Mutating a minibinder against a ferritin-like domain-containing protein

The target was a bacterial ferritin-like domain-containing protein: MSPPNKEQSIMGKTKGPERAQEMVDVLKRWQSLERQAMSDTAEIIEETKSPLVTIIMEIIRHDSLMHHRVQQFLIDTLTTTNVAVSRDDVATIWEKIEAHDKVEKQTIEMAKELREKAWSPIHKQLLDYLFTDESKHDSLLVQLDEVKKGMSQASGG

The starting minibinder was: SGRDIFKIIIALAKRMAGNPNLRPLLKLAIEDLAEENGFSKDEVDFAQSQVDRIFDDFEERQRRRRQ

Predicted complex (target, then binder):
């Protein structure tokens, strides 16, 4: 296994596979950081007696897990040609996504109401987190709905 | 133990700097951990300033990349 030397510049002409591998390498390094965050937060959770510290560390730990899962999905799509979603699976997924989107919009309004009523600075900061997190979820679901609408328009409307 | 905990928080901030909603939460955690472990106000101020610097540095690097 001999890499090409610099004089050939062959790497520039085979960018697709090299670019995919470079992305996979970055994603794997990022996953390692996410695993370290999960381990570090678990350590603090075990040692602290503060429920506030515990919930803050749980927030970070769960975010790190979800980041790791998204990164794994990206790695899988870059390293396999068999990542496919059937048309029937897509239709079922969209129906569930639409039902969940209604729930997310309700929770956003609940977070707004609580945030306006809160007087404790700690409560305000935690409610700000909840509002931001629910808004991020709603933005993702809106983006998925736009993809669904584009698919319907492309297939005739 | 207690000083190790602040090092852990600083490391978490570096890893999580792309999530700006975590900045105020990490600073809250520092306050409660400090009370639990008997840290001084100066130690709390320093740890919180390091968290702020980490998030500020990340935001500045993102602005430069978008220019």
């Amino acid at each position: 296994m001999s890499p090409p030397n610099k004089e050939q510049s062959i790497m520039g002409k085979t960018k697709g596979p090299e670019r995919a591998q470079e992305m996979v390498d970055v994603l794997k390094r990022w996953q390692s950081l996410e695993r370290q965050a999960m381990s570090d937060t678990a350590e603090i959770i075990e040692e602290t007696k503060s429920p506030l510290v515990t919930i803050i560390m749980e927030i970070i730990r769960h975010d790190s897990l979800m980041h790791h899962r998204v990164q794994q999905f990206l790695i899988d799509t870059l390293t396999t040609t068999n990542v496919a979603v059937s048309r029937d699976d897509v239709a079922t997924i969209w129906e569930k996504i639409e039902a969940h989107d209604k729930v997310e919009k309700q929770t956003i309004e609940m977070a707004k109401e609580l945030r306006e009523k809160a007087w404790s600075p700690i409560h305000k900061q935690l409610l700000d987190y909840l509002f931001t997190d629910e808004s991020k979820h709603d933005s993702l679901l809106v983006q998925l709905d736009e993809v669904k609408k584009g698919m319907s328009q492309a297939s005739g409307g | 133990s207690g000083r190790d905990i602040f090092k852990i928080i600083i490391a978490l901030a570096k890893r999580m700097a792309g999530n700006p909603n975590l900045r105020p939460l990490l600073k809250l955690a520092i306050e409660d951990l400090a009370e639990e472990n008997g840290f001084s106000k100066d130690e709390v101020d320093f740890a919180q300033s390091q968290v702020d610097r980490i998030f500020d540095d990340f935001e500045e690097r993102q602005r430069r990349r978008r220019q």

Every structure and every effect on binding here came from computational prediction, and none was measured.

1. P24->A/L26->Y probably left the binder holding the target less tightly, by prediction, so the starting design remained the baseline. Both positions lay in the binder's second helix. Alanine rested against target Q125 as proline had, tyrosine met target I60 as leucine had, and binder I5 picked up target I44. These contacts did not explain the loss, although a larger, more polar ring may have suited I60 less well.

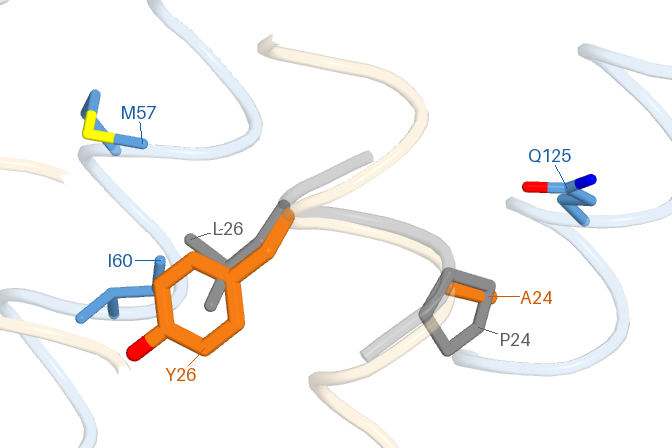
P24->A/L26->Y, with old side chains in gray, new ones in orange, and target M57, I60 and Q125 in blue. The close-ups each come from a single predicted structure, whose polar contacts are dashed; the description keeps to bonds found in a majority of the models.

2. L22->H/L25->S/L33->V came out probably far looser than the baseline in the model. These three leucines of the second helix had lain against the target: L22 on I60, L25 on I56, Q125 and Y129, and L33 on V53. The candidate could not be placed reliably, so it had no new contacts to read. Smaller or more polar side chains plausibly gave up too much hydrophobic surface.

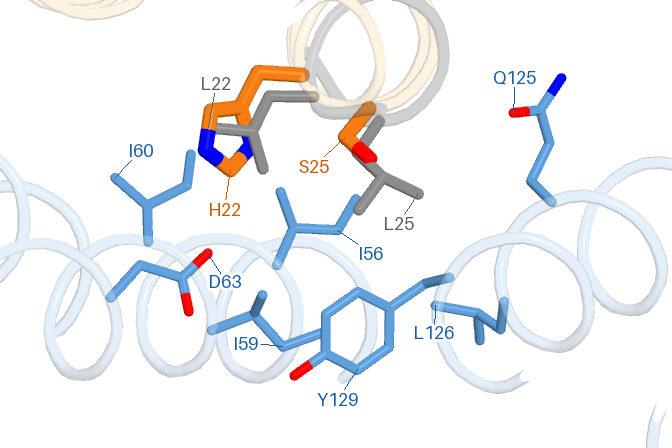
L22->H/L25->S among target residues including I56, I60, Q125 and Y129.

3. Predicted binding after N21->D/L25->N was, tentatively, much reduced. In the baseline, binder N21 and L25 both leaned on target Y129, and after the mutations no dependable binding position emerged. As in the previous candidate, L25 had become polar, which suggested that this spot needed a hydrophobic side chain, though the new charge at 21 could also have contributed.

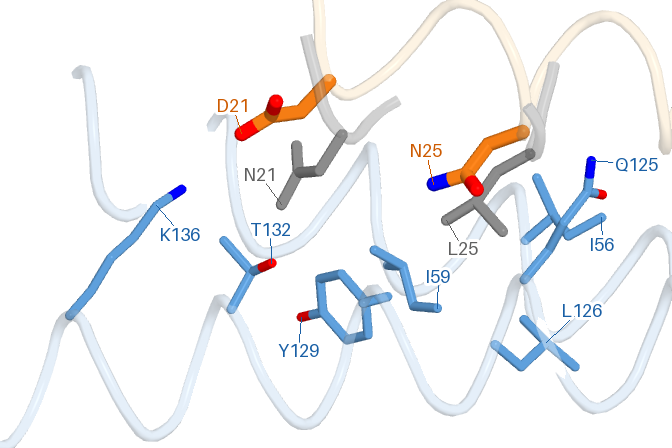
N21->D/L25->N beside target I56, Q125, Y129 and T132.

4. What I9->T/L12->V/E36->Q did to computed binding, relative to the baseline, was reduce it. In the first helix, I9 had pressed on target M57, whereas threonine only grazed I44 and M57. Valine at 12 kept target T41 but traded A37 for I60. In the second helix, glutamine lost the hydrogen bonds that E36 had made to target T48 and the K49 backbone, perhaps because an amide is a weaker acceptor than a carboxylate. New contacts from binder I5 and I8 did not compensate.

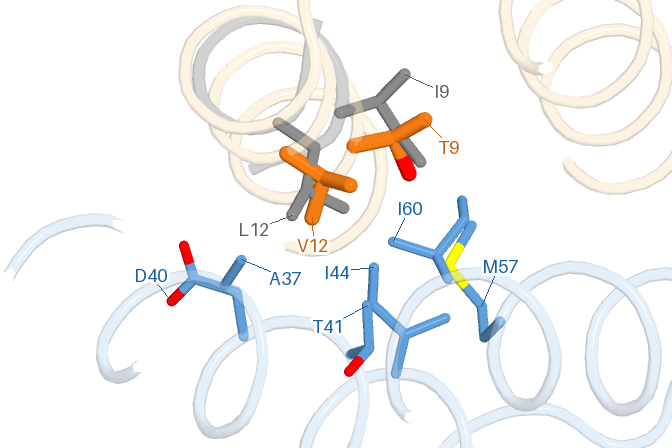
I9->T/L12->V facing target A37, T41, I44, M57 and I60.

5. The prediction for I8->R/I9->L/N37->D flagged a possible affinity loss. Arginine at 8 kept target I44, left D40 and formed a salt bridge with E47, while leucine at 9 stayed on target M57. Binder position 37 made no lasting contact either way, but its neighbor E36 lost its hold on target T48 and K49. An adjacent negative charge may have displaced that glutamate, at a cost the new salt bridge did not repay.

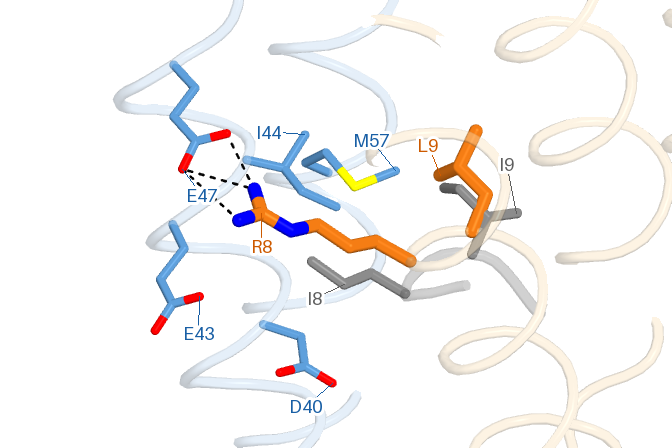
I8->R/I9->L with target D40, I44, E47 and M57.

6. L12->W/N21->T probably left the binder less tightly bound, according to the model. Binder L12 had sat against target A37 and T41, and binder N21 against target Y129, but the candidate's placement was uncertain. Tryptophan may have been too bulky for the space leucine occupied, though its effect could not be separated from the threonine's.

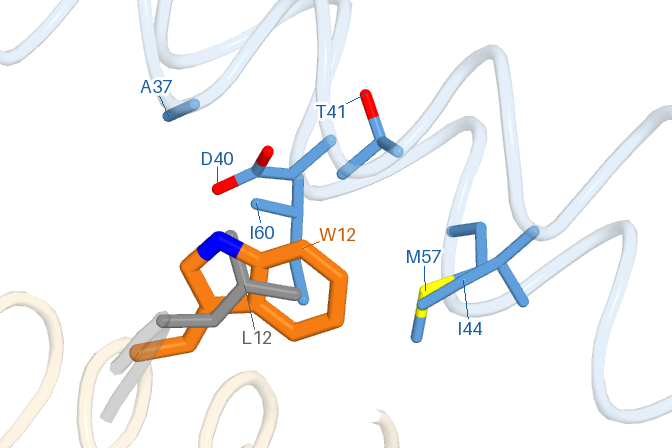
L12->W near target A37, D40, T41 and M57.

7. R15->I/N21->R registered as probably tighter than the baseline in the prediction. In the first helix, R15 had made a hydrogen bond to target Q36 and a salt bridge with D40. Isoleucine gave up both and settled against target L33 and A37. At binder position 21, arginine reached target T132 in place of Y129. Covering a nonpolar patch may have been worth more than polar bonds that compete with water, but neither mutation was tested alone. Both were carried into the new baseline.

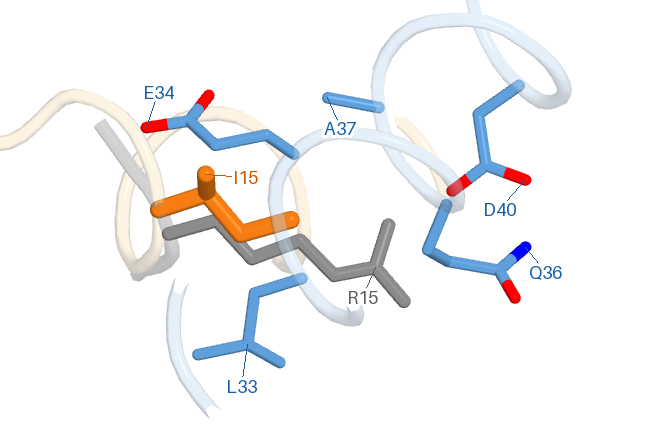
R15->I alongside target L33, Q36, A37 and D40.

8. After I15->K/L25->I/L33->W, modelled binding appeared sharply reduced, and the complex had no trustworthy arrangement. Lysine put a charge where binder I15 had covered target L33 and A37. Isoleucine changed the branching of the side chain lying on target I56 and Q125, and tryptophan added bulk opposite target V53. Since the starting design had accommodated a charge at 15, poor fit in the second helix seemed a likely contributor.

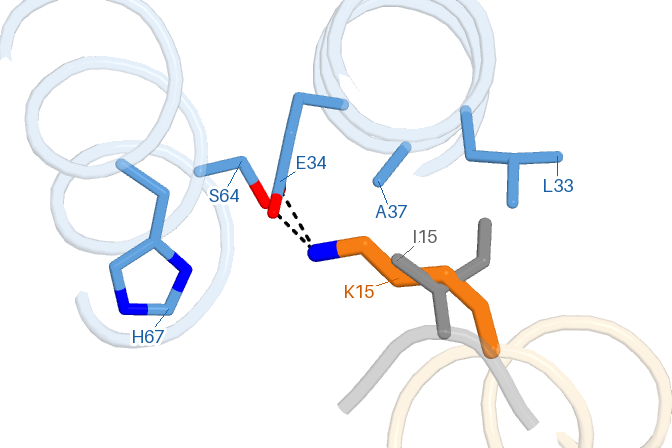
I15->K with target L33, E34 and A37.

9. The expected effect of I9->A/L12->G/E36->F was to weaken binding greatly. In this baseline, I9 touched target I44 and M57, L12 touched target A37, D40, T41 and M57, and E36 hydrogen-bonded to the target loop from T48 to S50. The candidate found no convincing seat. Alanine and glycine presumably hollowed out the packing, glycine may have loosened the helix, and a phenylalanine side chain could not replace the glutamate's bonds.

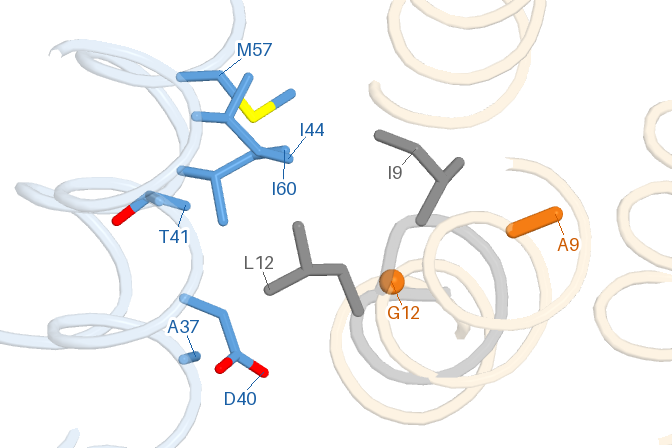
I9->A/L12->G, laid onto the earlier design's pose, by target A37, T41, I44 and M57.

10. I8->L/E36->R raised a flag for a possible loss of predicted affinity. Leucine at 8 kept target D40 and I44 and added E43. Arginine at 36 merely rested on target S50, without the glutamate's hydrogen bonds to the loop. Binder L28 and D32 gained some packing, while L25 slipped off target I56. Replacing an acceptor with a donor at the loop looked like the more costly change.

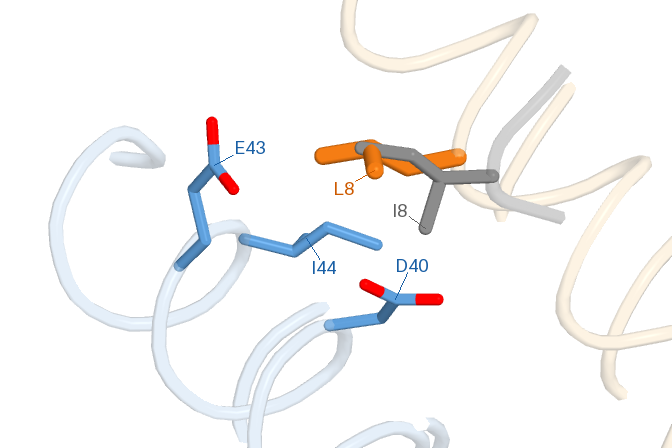
I8->L against target D40, E43 and I44.

11. With L12->I/P24->N/L25->K, the binder was predicted to hold on far less tightly, and its position could not be settled. Lysine introduced a charge where L25 had met target I56 and Q125, and asparagine replaced the proline beside that same glutamine. Isoleucine kept binder position 12 hydrophobic, but branches closer to the backbone and may have fitted poorly around target A37 and T41. Any of the three could have contributed.

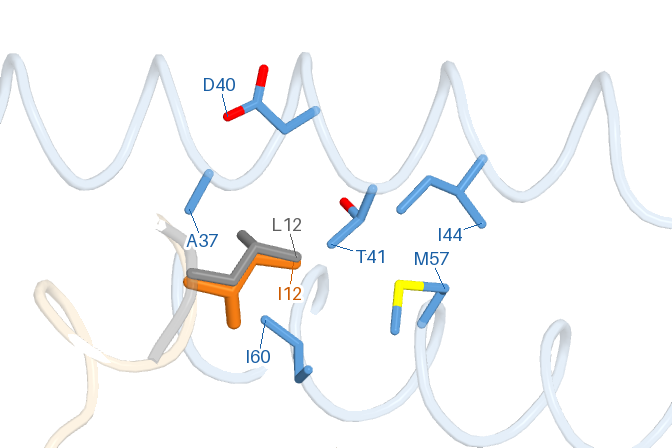
L12->I, laid onto the earlier design's pose, near target A37, D40, T41 and M57.

12. L25->Y/L33->I was flagged by the model as probably much looser than the baseline. The two leucines had covered target I56, Q125 and V53, and no reliable complex showed where their replacements went. Both new side chains offered ample nonpolar surface, so the result hinted that shape mattered as well as hydrophobicity at one or both positions.

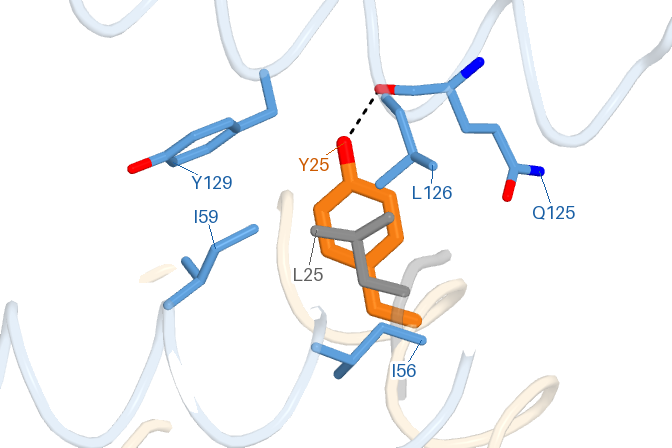
L25->Y amid target I56, I59, Q125 and Y129.

13. Computed binding after I8->R/M16->F/A29->L was, provisionally, far weaker. Binder I8 had lain on target D40 and I44, M16 on target I60, and A29 on target I56. All three grew, and the candidate could not be positioned with any certainty. An alanine already touching the target probably had little room to spare, and a rigid ring at 16 may have added to the crowding.

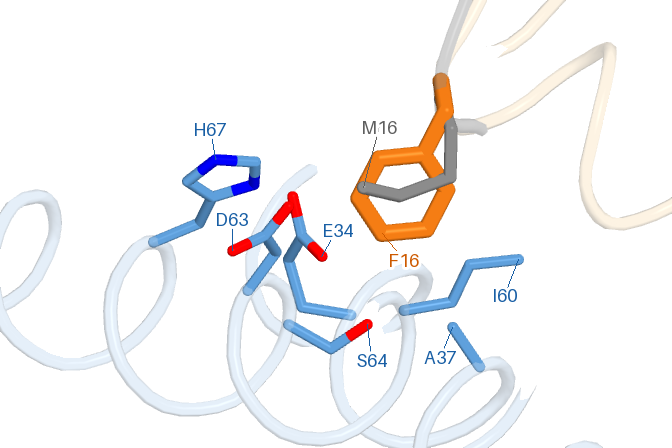
M16->F surrounded by target E34, I60, D63, S64 and H67.

14. What L33->M/E36->Y did to predicted binding was lower it. Methionine kept the contact with target V53. Tyrosine lay against target K49 and S50 but made none of the glutamate's hydrogen bonds. Elsewhere, binder D32 gained target L52, and L12 lost target M57. Once more, packing against the loop seemed a poor substitute for bonding to it.

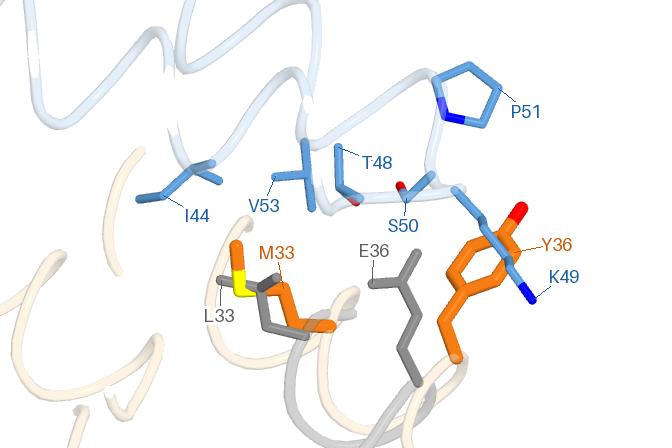
L33->M/E36->Y next to target T48, K49, S50 and V53.

15. The model's flag on M16->N/L26->I/A29->Y was a possible large loss of affinity. Binder M16 and L26 had shared target I60, with A29 close against target I56, and the candidate yielded no credible binding geometry. This second enlargement of A29 again pointed to crowding, although the shorter asparagine and differently branched isoleucine may also have uncovered I60.

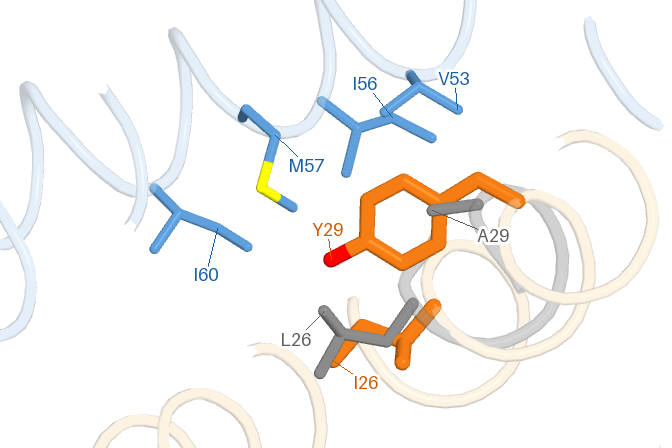
L26->I/A29->Y opposite target V53, I56, M57 and I60.

16. D4->R/I5->L/M16->K probably left the binder gripping more tightly, by prediction. All three lay in the first helix. D4 had lacked a steady partner, whereas arginine formed a salt bridge with target E43, and leucine at 5 firmed up a glancing contact with target E47. Lysine at 16 kept methionine's packing on target I60 while adding salt bridges to E34 and D63 and hydrogen bonds to S64 and H67. Its hydrocarbon stem and charged tip seemed well matched to that site, though the gain belonged to the set. This candidate became the baseline.

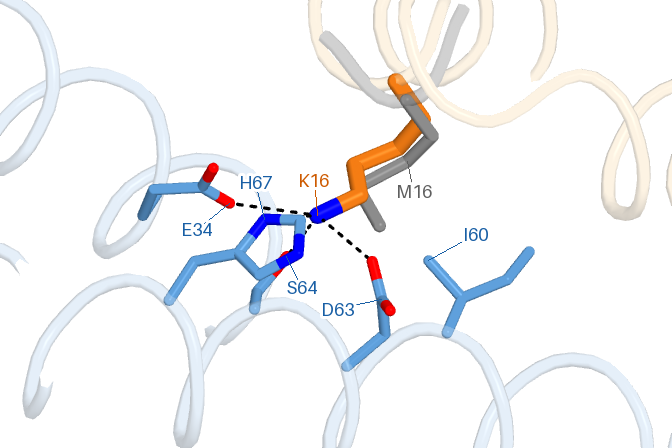
M16->K among target E34, I60, D63, S64 and H67.

17. D32->E/N37->F emerged as probably tighter than the baseline in the model. In the second helix, D32 had hydrogen-bonded to target S50 and touched L52. Glutamate, one methylene longer, kept both and also lay against S50 and V53. Phenylalanine at 37 only brushed target E47, where asparagine had made no regular contact. Binder L28 gained target L52 and I56, while L12 lost target M57 and L25 lost target I56. The glutamate's reach offered a plausible explanation, but it was not tested alone. Both mutations were kept.

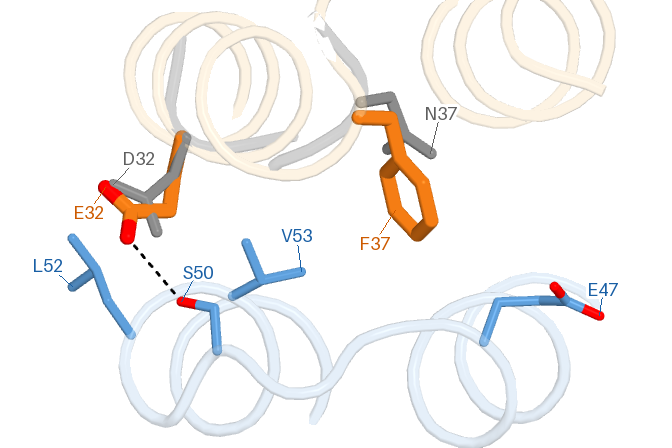
D32->E/N37->F by target E47, S50, L52 and V53.

That last candidate was the best overall, with a confidently modelled interface and predicted binding far better than at the start. It carried D4->R/I5->L/R15->I/M16->K/N21->R/D32->E/N37->F, and its sequence was: SGRRLFKIIIALAKIKAGNPRLRPLLKLAIEELAEEFGFSKDEVDFAQSQVDRIFDDFEERQRRRRQ

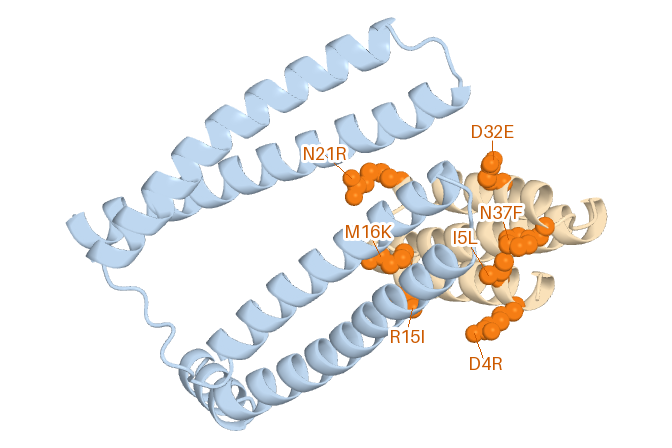
The whole final complex, with the target in pale blue, the binder in pale orange, and side chains that differ from the start as orange spheres.

So what did this target want from a binder? The predictions favored a hydrophobic face spread over two helices. On the first, binder I8, I9, L12 and I15 covered the target helix from L33 to I44. On the second, binder L22, L25, L26, L28, A29 and L33 covered target L52, V53, I56, I59, I60 and Y129. Leucine at 12, 25 and 33 and a small side chain at 29 looked worth preserving, since every candidate that changed them fared worse.

Around that face, the predictions favored matched polar groups: lysine at 16 between target E34 and D63, arginine at 4 by target E43, and glutamates at 32 and 36 bonding to the target loop from T48 to S50. Leucine at 5 and arginine at 21 added packing on target E47 and T132, respectively. Because mutations always came in groups, each preference remained an inference. The predictions went against candidates that shrank or reshaped the central leucines, put polar side chains at 25, added bulk at 29, or gave up the hydrogen bonds of binder E36.